Side-chain changes in a nanobody designed against nitrite reductase

The surface this nanobody covers is made of several helical stretches and the loops beside them, one of which is rich in glycine. It belongs to bacterial nitrite reductase [NAD(P)H], and the sequence used here may be a single domain of that enzyme. All the structures and binding effects described below come from prediction, and none has been measured.

Target sequence: MNDDDHVCLCFHVTRHKVMQFIRAERPKKASQLSECYGAGTGCGWCRPFLEKMMQESDPAEAELPEASVYAKERATYRQK

Starting nanobody: DVQLVESGGGLVQPGGSLRLSCVASGFTFSHYFMGWVRQAPGKGLEWVSYINPMGFKSYADSVEGRFAISRDNAKNTLYLQMNRLKPEDTAVYYCAKHYEPIPQSWERRFVIAGQGTQVTVSS

Structure prediction before any mutation:
Amino acid sequence: MNDDDHVCLCFHVTRHKVMQFIRAERPKKASQLSECYGAGTGCGWCRPFLEKMMQESDPAEAELPEASVYAKERATYRQK
Amino acid sequence: DVQLVESGGGLVQPGGSLRLSCVASGFTFSHYFMGWVRQAPGKGLEWVSYINPMGFKSYADSVEGRFAISRDNAKNTLYLQMNRLKPEDTAVYYCAKHYEPIPQSWERRFVIAGQGTQVTVSS
């Protein structure tokens, strides 16, 4: 996943915006990422991926799936 | 008919380990976030962990670093490896099928359908 790709597809929040928020605000819990343009408050697909970004010493080190695979698996999740 | 059958609980000393299993049927297991919730005596349900269809996981603060959730989509089975168990982990553990959350919230929506499995941690 590249920096311009959306981690939160519900609200179009990019990986870059989440990284900047974590670095600047230093949230203690991933649920505080709701203050980053509503991340994680839509369909919920992105929550474990946002938590992965929070777990790394630098959020850029979180290895997230390729954007096309990410979006395809989210679509399967949404269609249930 | 959603069916969730939990097993693997028991009596264990503090510091011990247990591995819980949950066999699912009546829905497409591989499409859902699955997880564990627990209910201690006299308390409400407490969310423990979930795992998404791609194997990405989340844990409650009280169990992070001690519990490990996993799934086998081919067997429709969810697992919870519990290590370094404490008396406060004593509860009935339920397997849960998770749904999309309530909009504009990080709240979790889940359904339990099984009888649960008792975990008792006592010296």
């Amino acid at each position: 996943m590249n920096d311009d790709d959306h981690v939160c597809l519900c609200f179009h929040v990019t990986r870059h915006k989440v990284m900047q928020f974590i670095r600047a605000e230093r949230p203690k819990k991933a649920s505080q990422l709701s203050e980053c343009y509503g991340a994680g408050t839509g369909c919920g697909w992105c929550r474990p991926f946002l938590e992965k970004m929070m777990q790394e010493s630098d959020p850029a080190e979180a290895e997230l799936p390729e954007a096309s695979v990410y979006a395809k698996e989210r679509a399967t999740y949404r269609q249930k | 008919d959603v069916q969730l059958v939990e097993s693997g609980g028991g009596l264990v000393q503090p510091g011990g380990s247990l591995r819980l299993s949950c066999v699912a049927s009546g829905f497409t297991f591989s499409h859902y976030f699955m997880g564990w919730v627990r209910q201690a005596p006299g308390k409400g349900l407490e969310w423990v962990s979930y795992i998404n269809p791609m194997g990405f996981k989340s844990y409650a603060d009280s169990v992070e670093g001690r519990f490990a959730i996993s799934r086998d989509n081919a067997k429709n089975t969810l697992y919870l490896q519990m290590n370094r168990l404490k008396p406060e982990d004593t509860a009935v553990y339920y397997c849960a099928k998770h749904y999309e959350p309530i909009p504009q919230s990080w709240e979790r929506r889940f359904v339990i359908a099984g009888q649960g499995t008792q975990v008792t941690v006592s010296s």

Residues are numbered sequentially along each chain, without an antibody numbering scheme, and CDR1, CDR2 and CDR3 are the nanobody's three variable loops. Each trial makes one change to the parent sequence, meaning the best binder so far, and is compared with it. The starting nanobody cannot be placed reliably on the target, so its contacts are unknown.

Trial 1 makes the CDR3 change p.Trp106Ser, and predicted affinity decreases. Serine has only a small polar side chain where tryptophan offered a broad ring system. Lost packing surface is a plausible cause, but neither version docks reliably enough to show it.

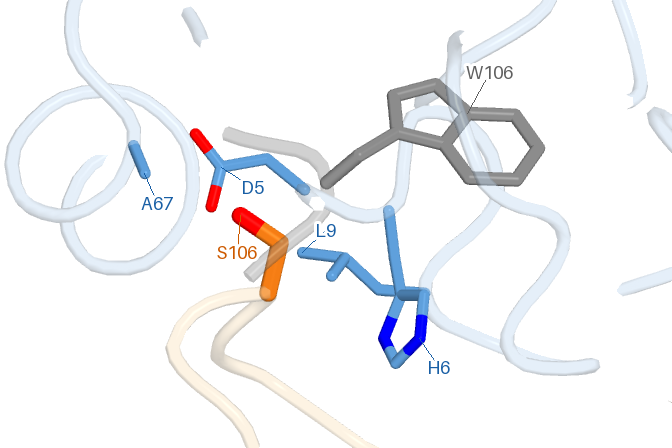
Binder change p.Trp106Ser, with the parent laid onto the variant's pose, the old side chain in gray, the new one in orange, and target Asp5, His6, Leu9 and Ala67 in blue. Only one of the repeated predictions is pictured each time, with dashes for its possible hydrogen bonds; the text goes by what most predictions agree on, which may be fewer bonds.

Next door, p.Glu107Asp in trial 2 is computed to be unfavorable. The negative charge stays, on a side chain one carbon shorter. Reach or backbone preference may matter, though both poses are too uncertain to say.

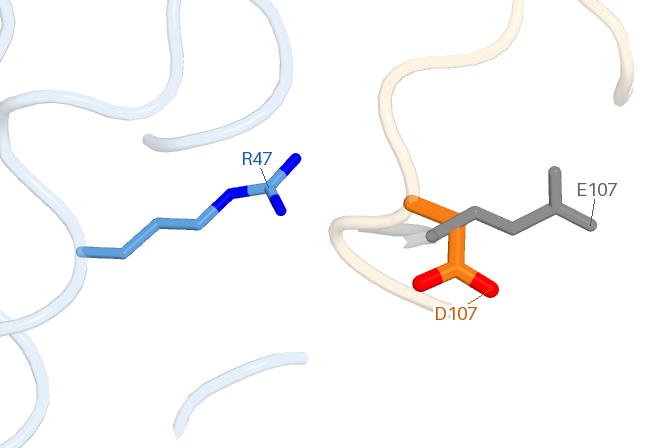
Binder change p.Glu107Asp, shown with target Arg47.

Trial 3 moves to CDR1 with p.His31Met, and the modelled interaction gets weaker. A flexible, nonpolar chain replaces a polar ring that can form hydrogen bonds. There are no trustworthy contacts to explain the result.

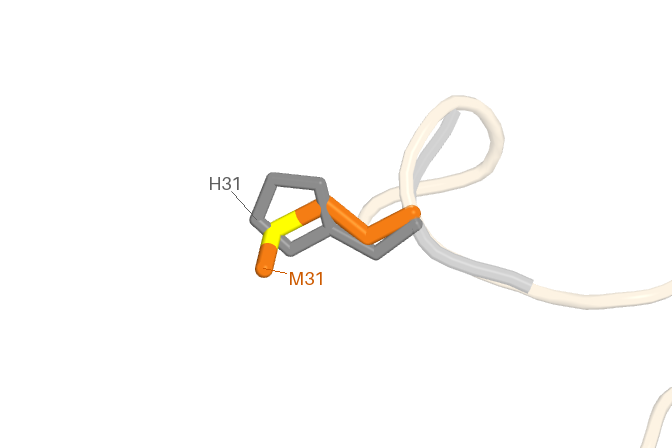
Binder change p.His31Met, with the parent laid onto the variant's pose and no target residue near enough to draw.

With p.Phe56Leu in CDR2, trial 4 gives lower predicted affinity. Both residues are hydrophobic, so the size or flat shape of the ring may count. That is an inference from chemistry alone, since neither binder has a settled position.

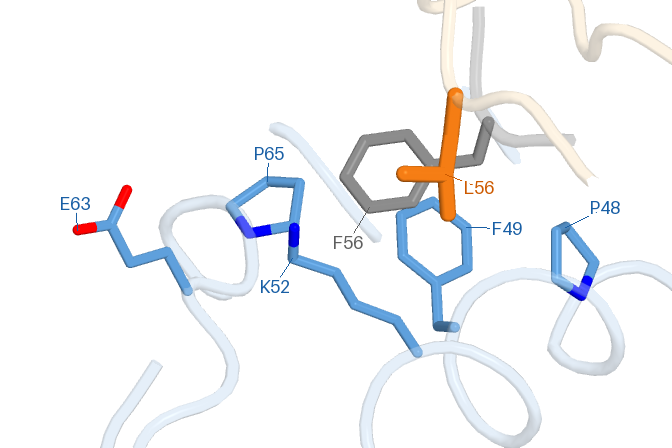
Binder change p.Phe56Leu, with target Pro48, Phe49, Lys52, Glu63 and Pro65.

Trial 5 tests p.Ser58Leu at the edge of CDR2, and predicted affinity decreases. Leucine adds bulk and removes a hydroxyl group. Either could be costly, and the uncertain models cannot separate the two.

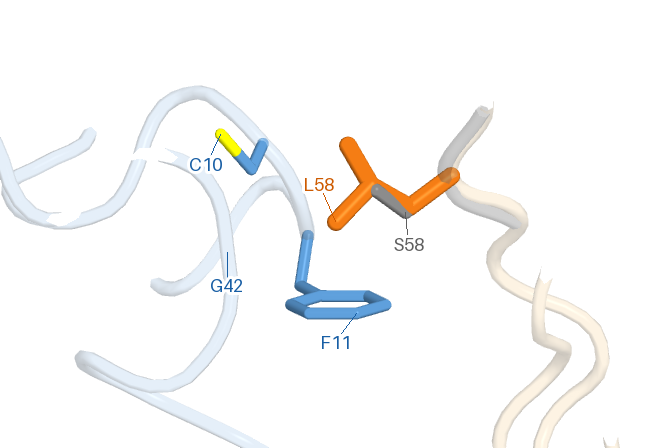
Binder change p.Ser58Leu, with the parent laid onto the variant's pose, beside target Cys10, Phe11 and Gly42.

In trial 6, p.Ser105Gln in CDR3 makes the modelled interaction weaker. The position stays polar but takes a longer side chain, which the loop may accommodate less easily. Placement on the target is doubtful both before and after.

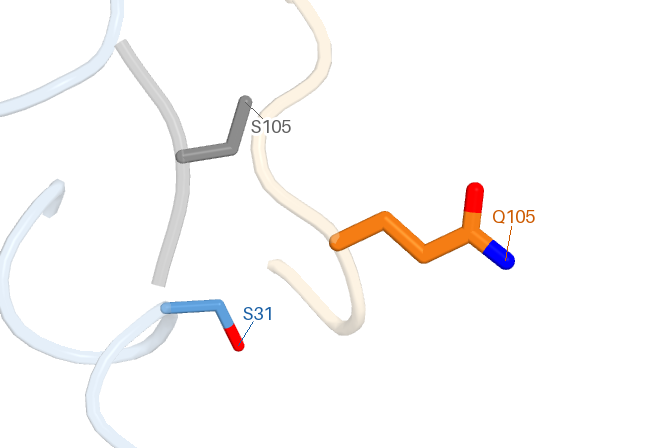
Binder change p.Ser105Gln and target Ser31, with the parent overlaid on the variant's pose.

The CDR2 change p.Asn52Trp, in trial 7, is computed to be unfavorable. Exchanging a compact amide for the largest aromatic side chain could crowd its surroundings, but no dependable pose confirms a clash.

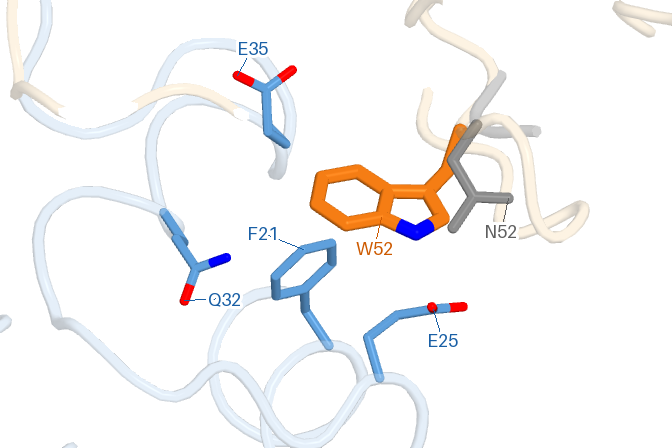
Binder change p.Asn52Trp, with the parent overlaid on the variant's pose, near target Phe21, Glu25, Gln32 and Glu35.

Trial 8 introduces p.Tyr32Ile in CDR1, and predicted affinity is lower. Isoleucine lacks both the ring and the hydroxyl of tyrosine, and it branches close to the backbone. With the docking unresolved, the cause stays open.

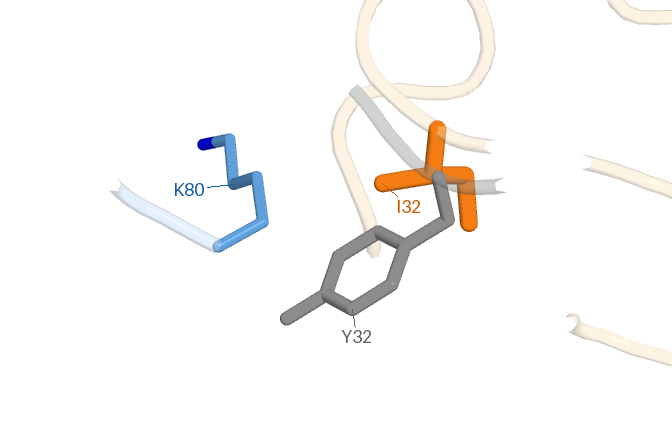
Binder change p.Tyr32Ile, shown with target Lys80.

For p.Pro101Tyr in trial 9, predicted affinity decreases. Proline restricts the CDR3 backbone, so a bulky tyrosine might alter the shape of the loop, although neither model supplies reliable contacts. The starting nanobody remains the parent sequence.

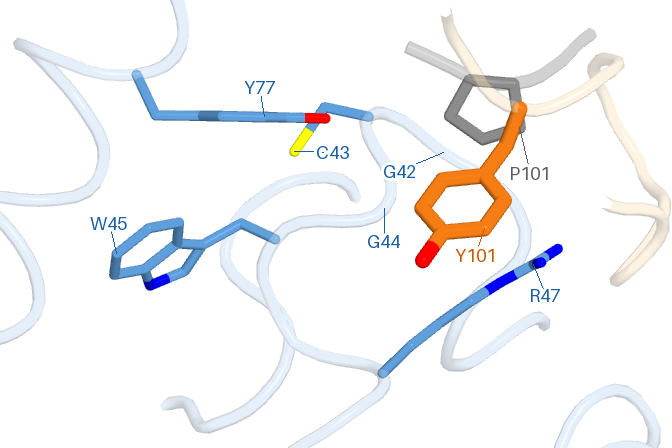
Binder change p.Pro101Tyr, with target Gly42, Cys43, Gly44, Trp45, Arg47 and Tyr77.

Trial 10 makes the CDR2 change p.Lys57Thr, and predicted affinity increases. The binder now takes a credible position, in which Thr57 only grazes target Pro48 and Glu51. Such light contact hardly explains the gain, which may owe more to removing lysine's long, positively charged side chain. The Thr57 variant becomes the parent sequence.

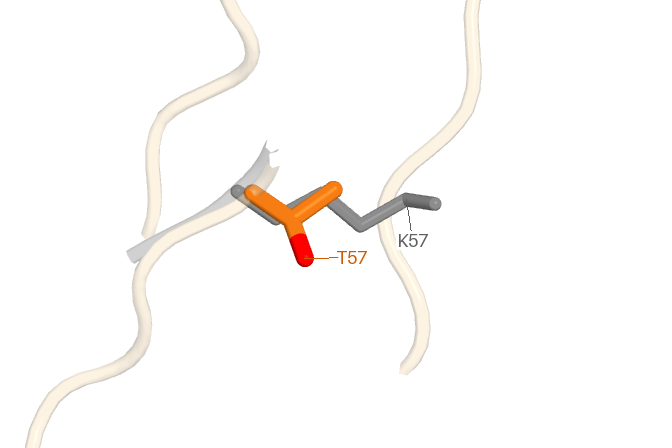
Binder change p.Lys57Thr, with no target residue near enough to draw.

In trial 11, p.Ser58Trp makes the modelled interaction much weaker. In the parent sequence, Ser58 forms a hydrogen bond with target Glu51, whereas the tryptophan variant can no longer be placed with confidence. Leucine was also unfavorable here, which suggests that a small polar residue suits the space beside this carboxylate better than a large hydrophobic one.

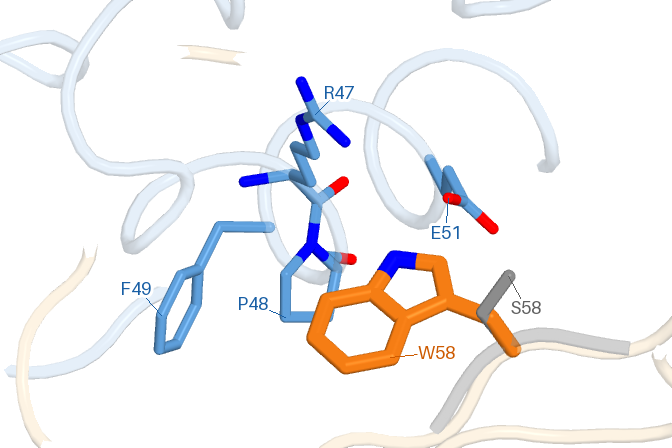
Binder change p.Ser58Trp, with the variant laid onto the parent's pose, beside target Arg47, Pro48, Phe49 and Glu51.

Trial 12 tests p.Ser105Thr, and predicted affinity is lower. Binder Ser105 uses its backbone to hydrogen bond with target Arg47, and with threonine the pose becomes uncertain. Threonine keeps the hydroxyl but adds a methyl branch next to the main chain. Taken with the glutamine result, this suggests that extra bulk disturbs the local shape of CDR3.

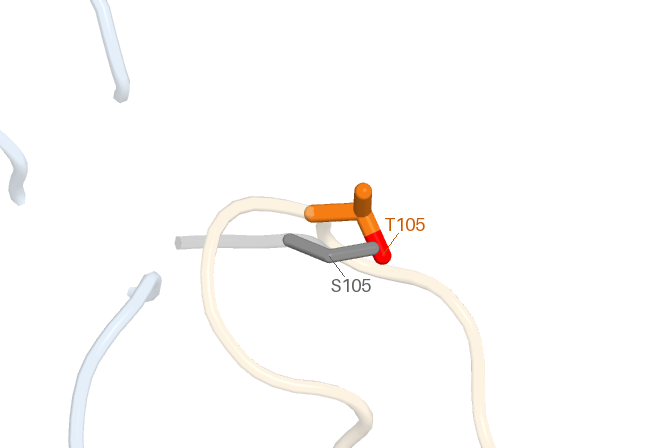
Binder change p.Ser105Thr, with no target residue within drawing range.

Further along CDR3, p.Arg108Tyr in trial 13 is computed to be unfavorable. The original arginine only brushes target Arg47, while tyrosine rests against it and forms a hydrogen bond with the backbone of target Gly44. Elsewhere, however, binder Glu100 loses its packing against target Cys43 and Tyr77 and its salt bridge with target Arg78. Those losses probably outweigh the local gain, a reason to inspect the whole interface after any change. Arg108 stays.

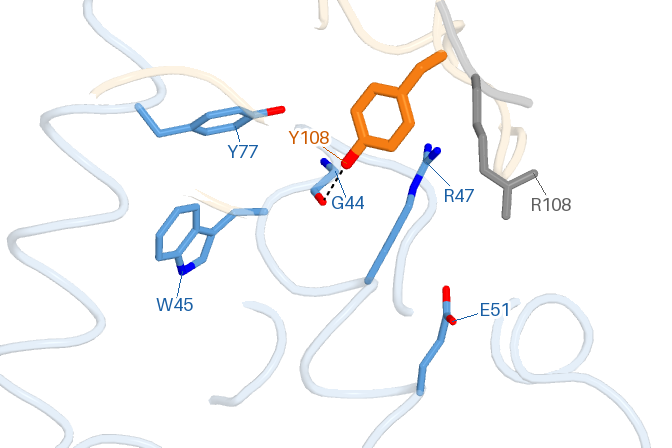
Binder change p.Arg108Tyr, with target Gly44, Trp45, Arg47, Glu51 and Tyr77.

With p.Thr57Phe in trial 14, the modelled interaction gets stronger. Threonine lightly touched target Pro48 and Glu51, and phenylalanine makes only a glancing contact with Pro48, so the contacts do not account for the improvement. Both uncharged residues outrank lysine, and the ring may help indirectly by influencing how CDR2 sits. Phe57 is carried into the parent sequence.

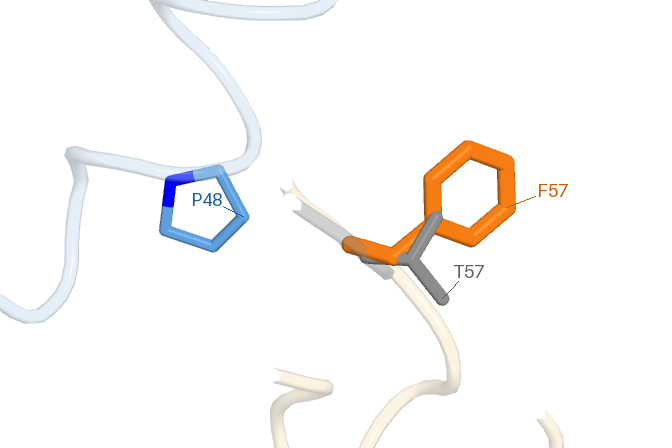
Binder change p.Thr57Phe, shown with target Pro48.

Trial 15 introduces p.Gln104Gly in CDR3, and predicted affinity is much higher. Glutamine and glycine both make a main-chain hydrogen bond with the backbone of target Thr41, an interaction that needs no side chain. The differences lie elsewhere: binder Trp106 gains packing against target Ala39, while binder Asn52 loses its packing against target Phe49. Glycine's small size and conformational freedom may let CDR3 settle more closely against the target's glycine-rich loop. Gly104 joins Phe57 in the parent sequence.

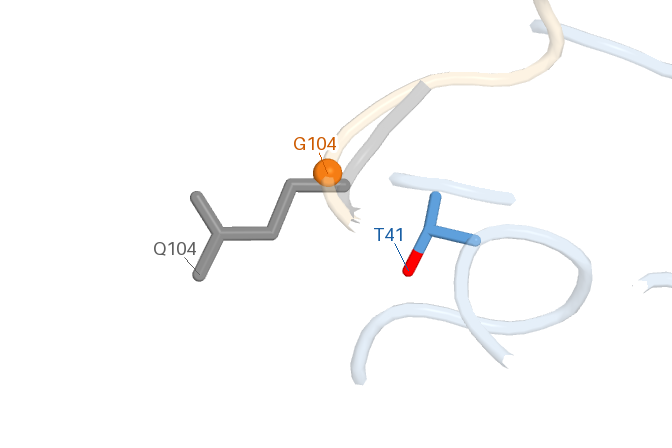
Binder change p.Gln104Gly, shown with target Thr41.

In trial 16, p.Phe56Val is computed to be strongly unfavorable. The binder's phenylalanine lies against target Phe49, Lys52 and Pro65, where an aromatic ring, the hydrocarbon part of a lysine and a proline all offer nonpolar surface. Valine keeps Phe49 and picks up Pro48, but no longer packs against Lys52 or Pro65. It seems too short to span this patch, and the earlier leucine result also fits a preference for the larger, flatter ring.

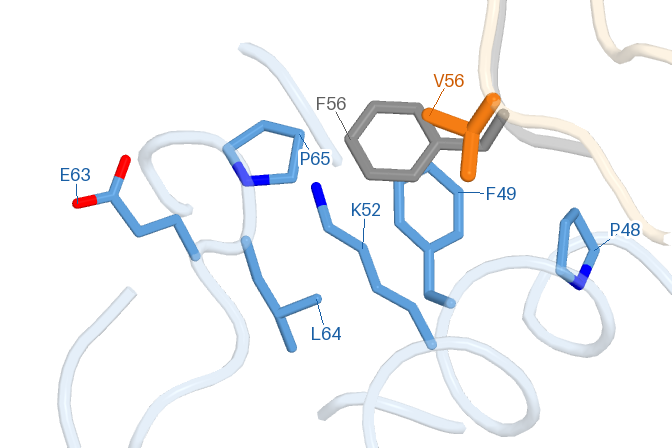
Binder change p.Phe56Val, with target Pro48, Phe49, Lys52, Glu63, Leu64 and Pro65.

At the same position, trial 17 tests p.Phe56Glu, and predicted affinity decreases sharply. The ring that covered target Phe49, Lys52 and Pro65 is gone, and the variant has no reliable placement. Glutamate could in principle pair with Lys52, but a carboxylate is probably a poor match for the nonpolar surface around it. Phe56 is retained.

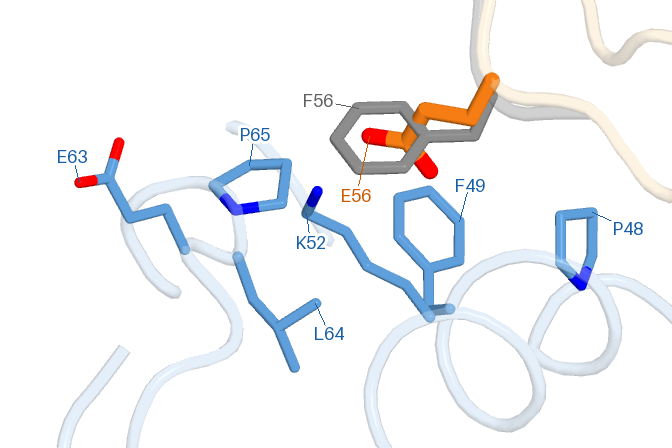
Binder change p.Phe56Glu, with the variant laid onto the parent's pose, among target Pro48, Phe49, Lys52, Glu63, Leu64 and Pro65.

Trial 18 makes the change p.Gly104Asp, and the modelled interaction gets far weaker. Gly104 pairs its backbone with that of target Thr41, but the aspartate model is too uncertain to show whether this bond survives. Glycine outranks both neutral glutamine and charged aspartate, so the likely requirement is room or backbone freedom, with charge a possible added cost. The parent sequence keeps Gly104.

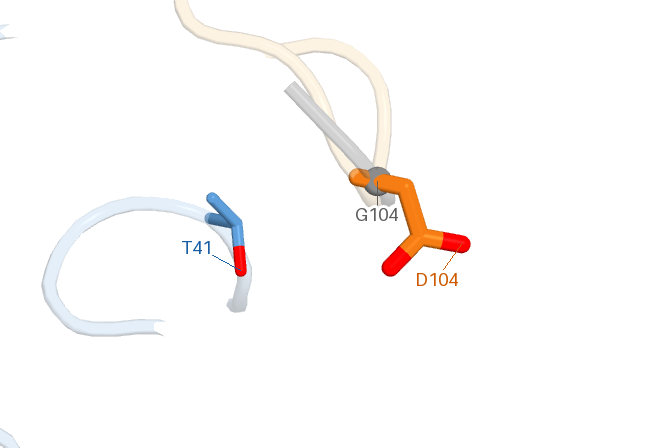
Binder change p.Gly104Asp, shown with target Thr41.

The best design of the series is the one from trial 15. It differs from the start by p.Lys57Phe and p.Gln104Gly, its predicted affinity is far higher, and its interface is modelled with confidence.

Final nanobody: DVQLVESGGGLVQPGGSLRLSCVASGFTFSHYFMGWVRQAPGKGLEWVSYINPMGFFSYADSVEGRFAISRDNAKNTLYLQMNRLKPEDTAVYYCAKHYEPIPGSWERRFVIAGQGTQVTVSS

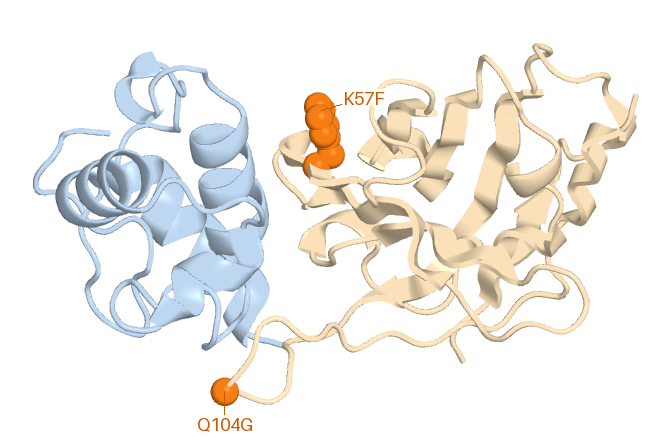
The whole final complex, with the target in pale blue, the binder in pale orange, and the changed side chains at binder positions 57 and 104 as orange spheres.

Against this target, the predictions favor a CDR3 whose backbone can approach closely. Binder Gly104 pairs with the main chain of target Thr41, and the backbones of binder Ser105, Trp106 and Glu107 all hydrogen bond with target Arg47. Trp106 also spreads over target Ala30, Ser31, Ala39, Gly40, Arg47 and Leu50 and hydrogen bonds with the Ala39 backbone, which argues for a large aromatic residue there. Binder Pro101 fits against target Cys43, Gly44 and Arg47, while an acidic residue at 100 supplies the salt bridge to target Arg78.

In the other loops, the models favor mostly rings and nonpolar surface. Binder Phe33, Pro53 and Met54 gather around target Trp45, the compact Asn52 meets target Pro48, and Phe56 spans target Phe49, Lys52 and Pro65. Binder His31 and Tyr32 rest against target Lys80, and the small, polar Ser58 hydrogen bonds with target Glu51. Position 57 does best with phenylalanine among the residues tried, despite making little direct contact.

The predictions argue against adding bulk at binder positions 52, 58, 101, 104 or 105, giving up the rings at 31, 32, 56 or 106, shortening Glu107, or keeping lysine at 57. They also disfavor tyrosine at 108, whose new contacts come with the loss of the packing and salt bridge made by Glu100.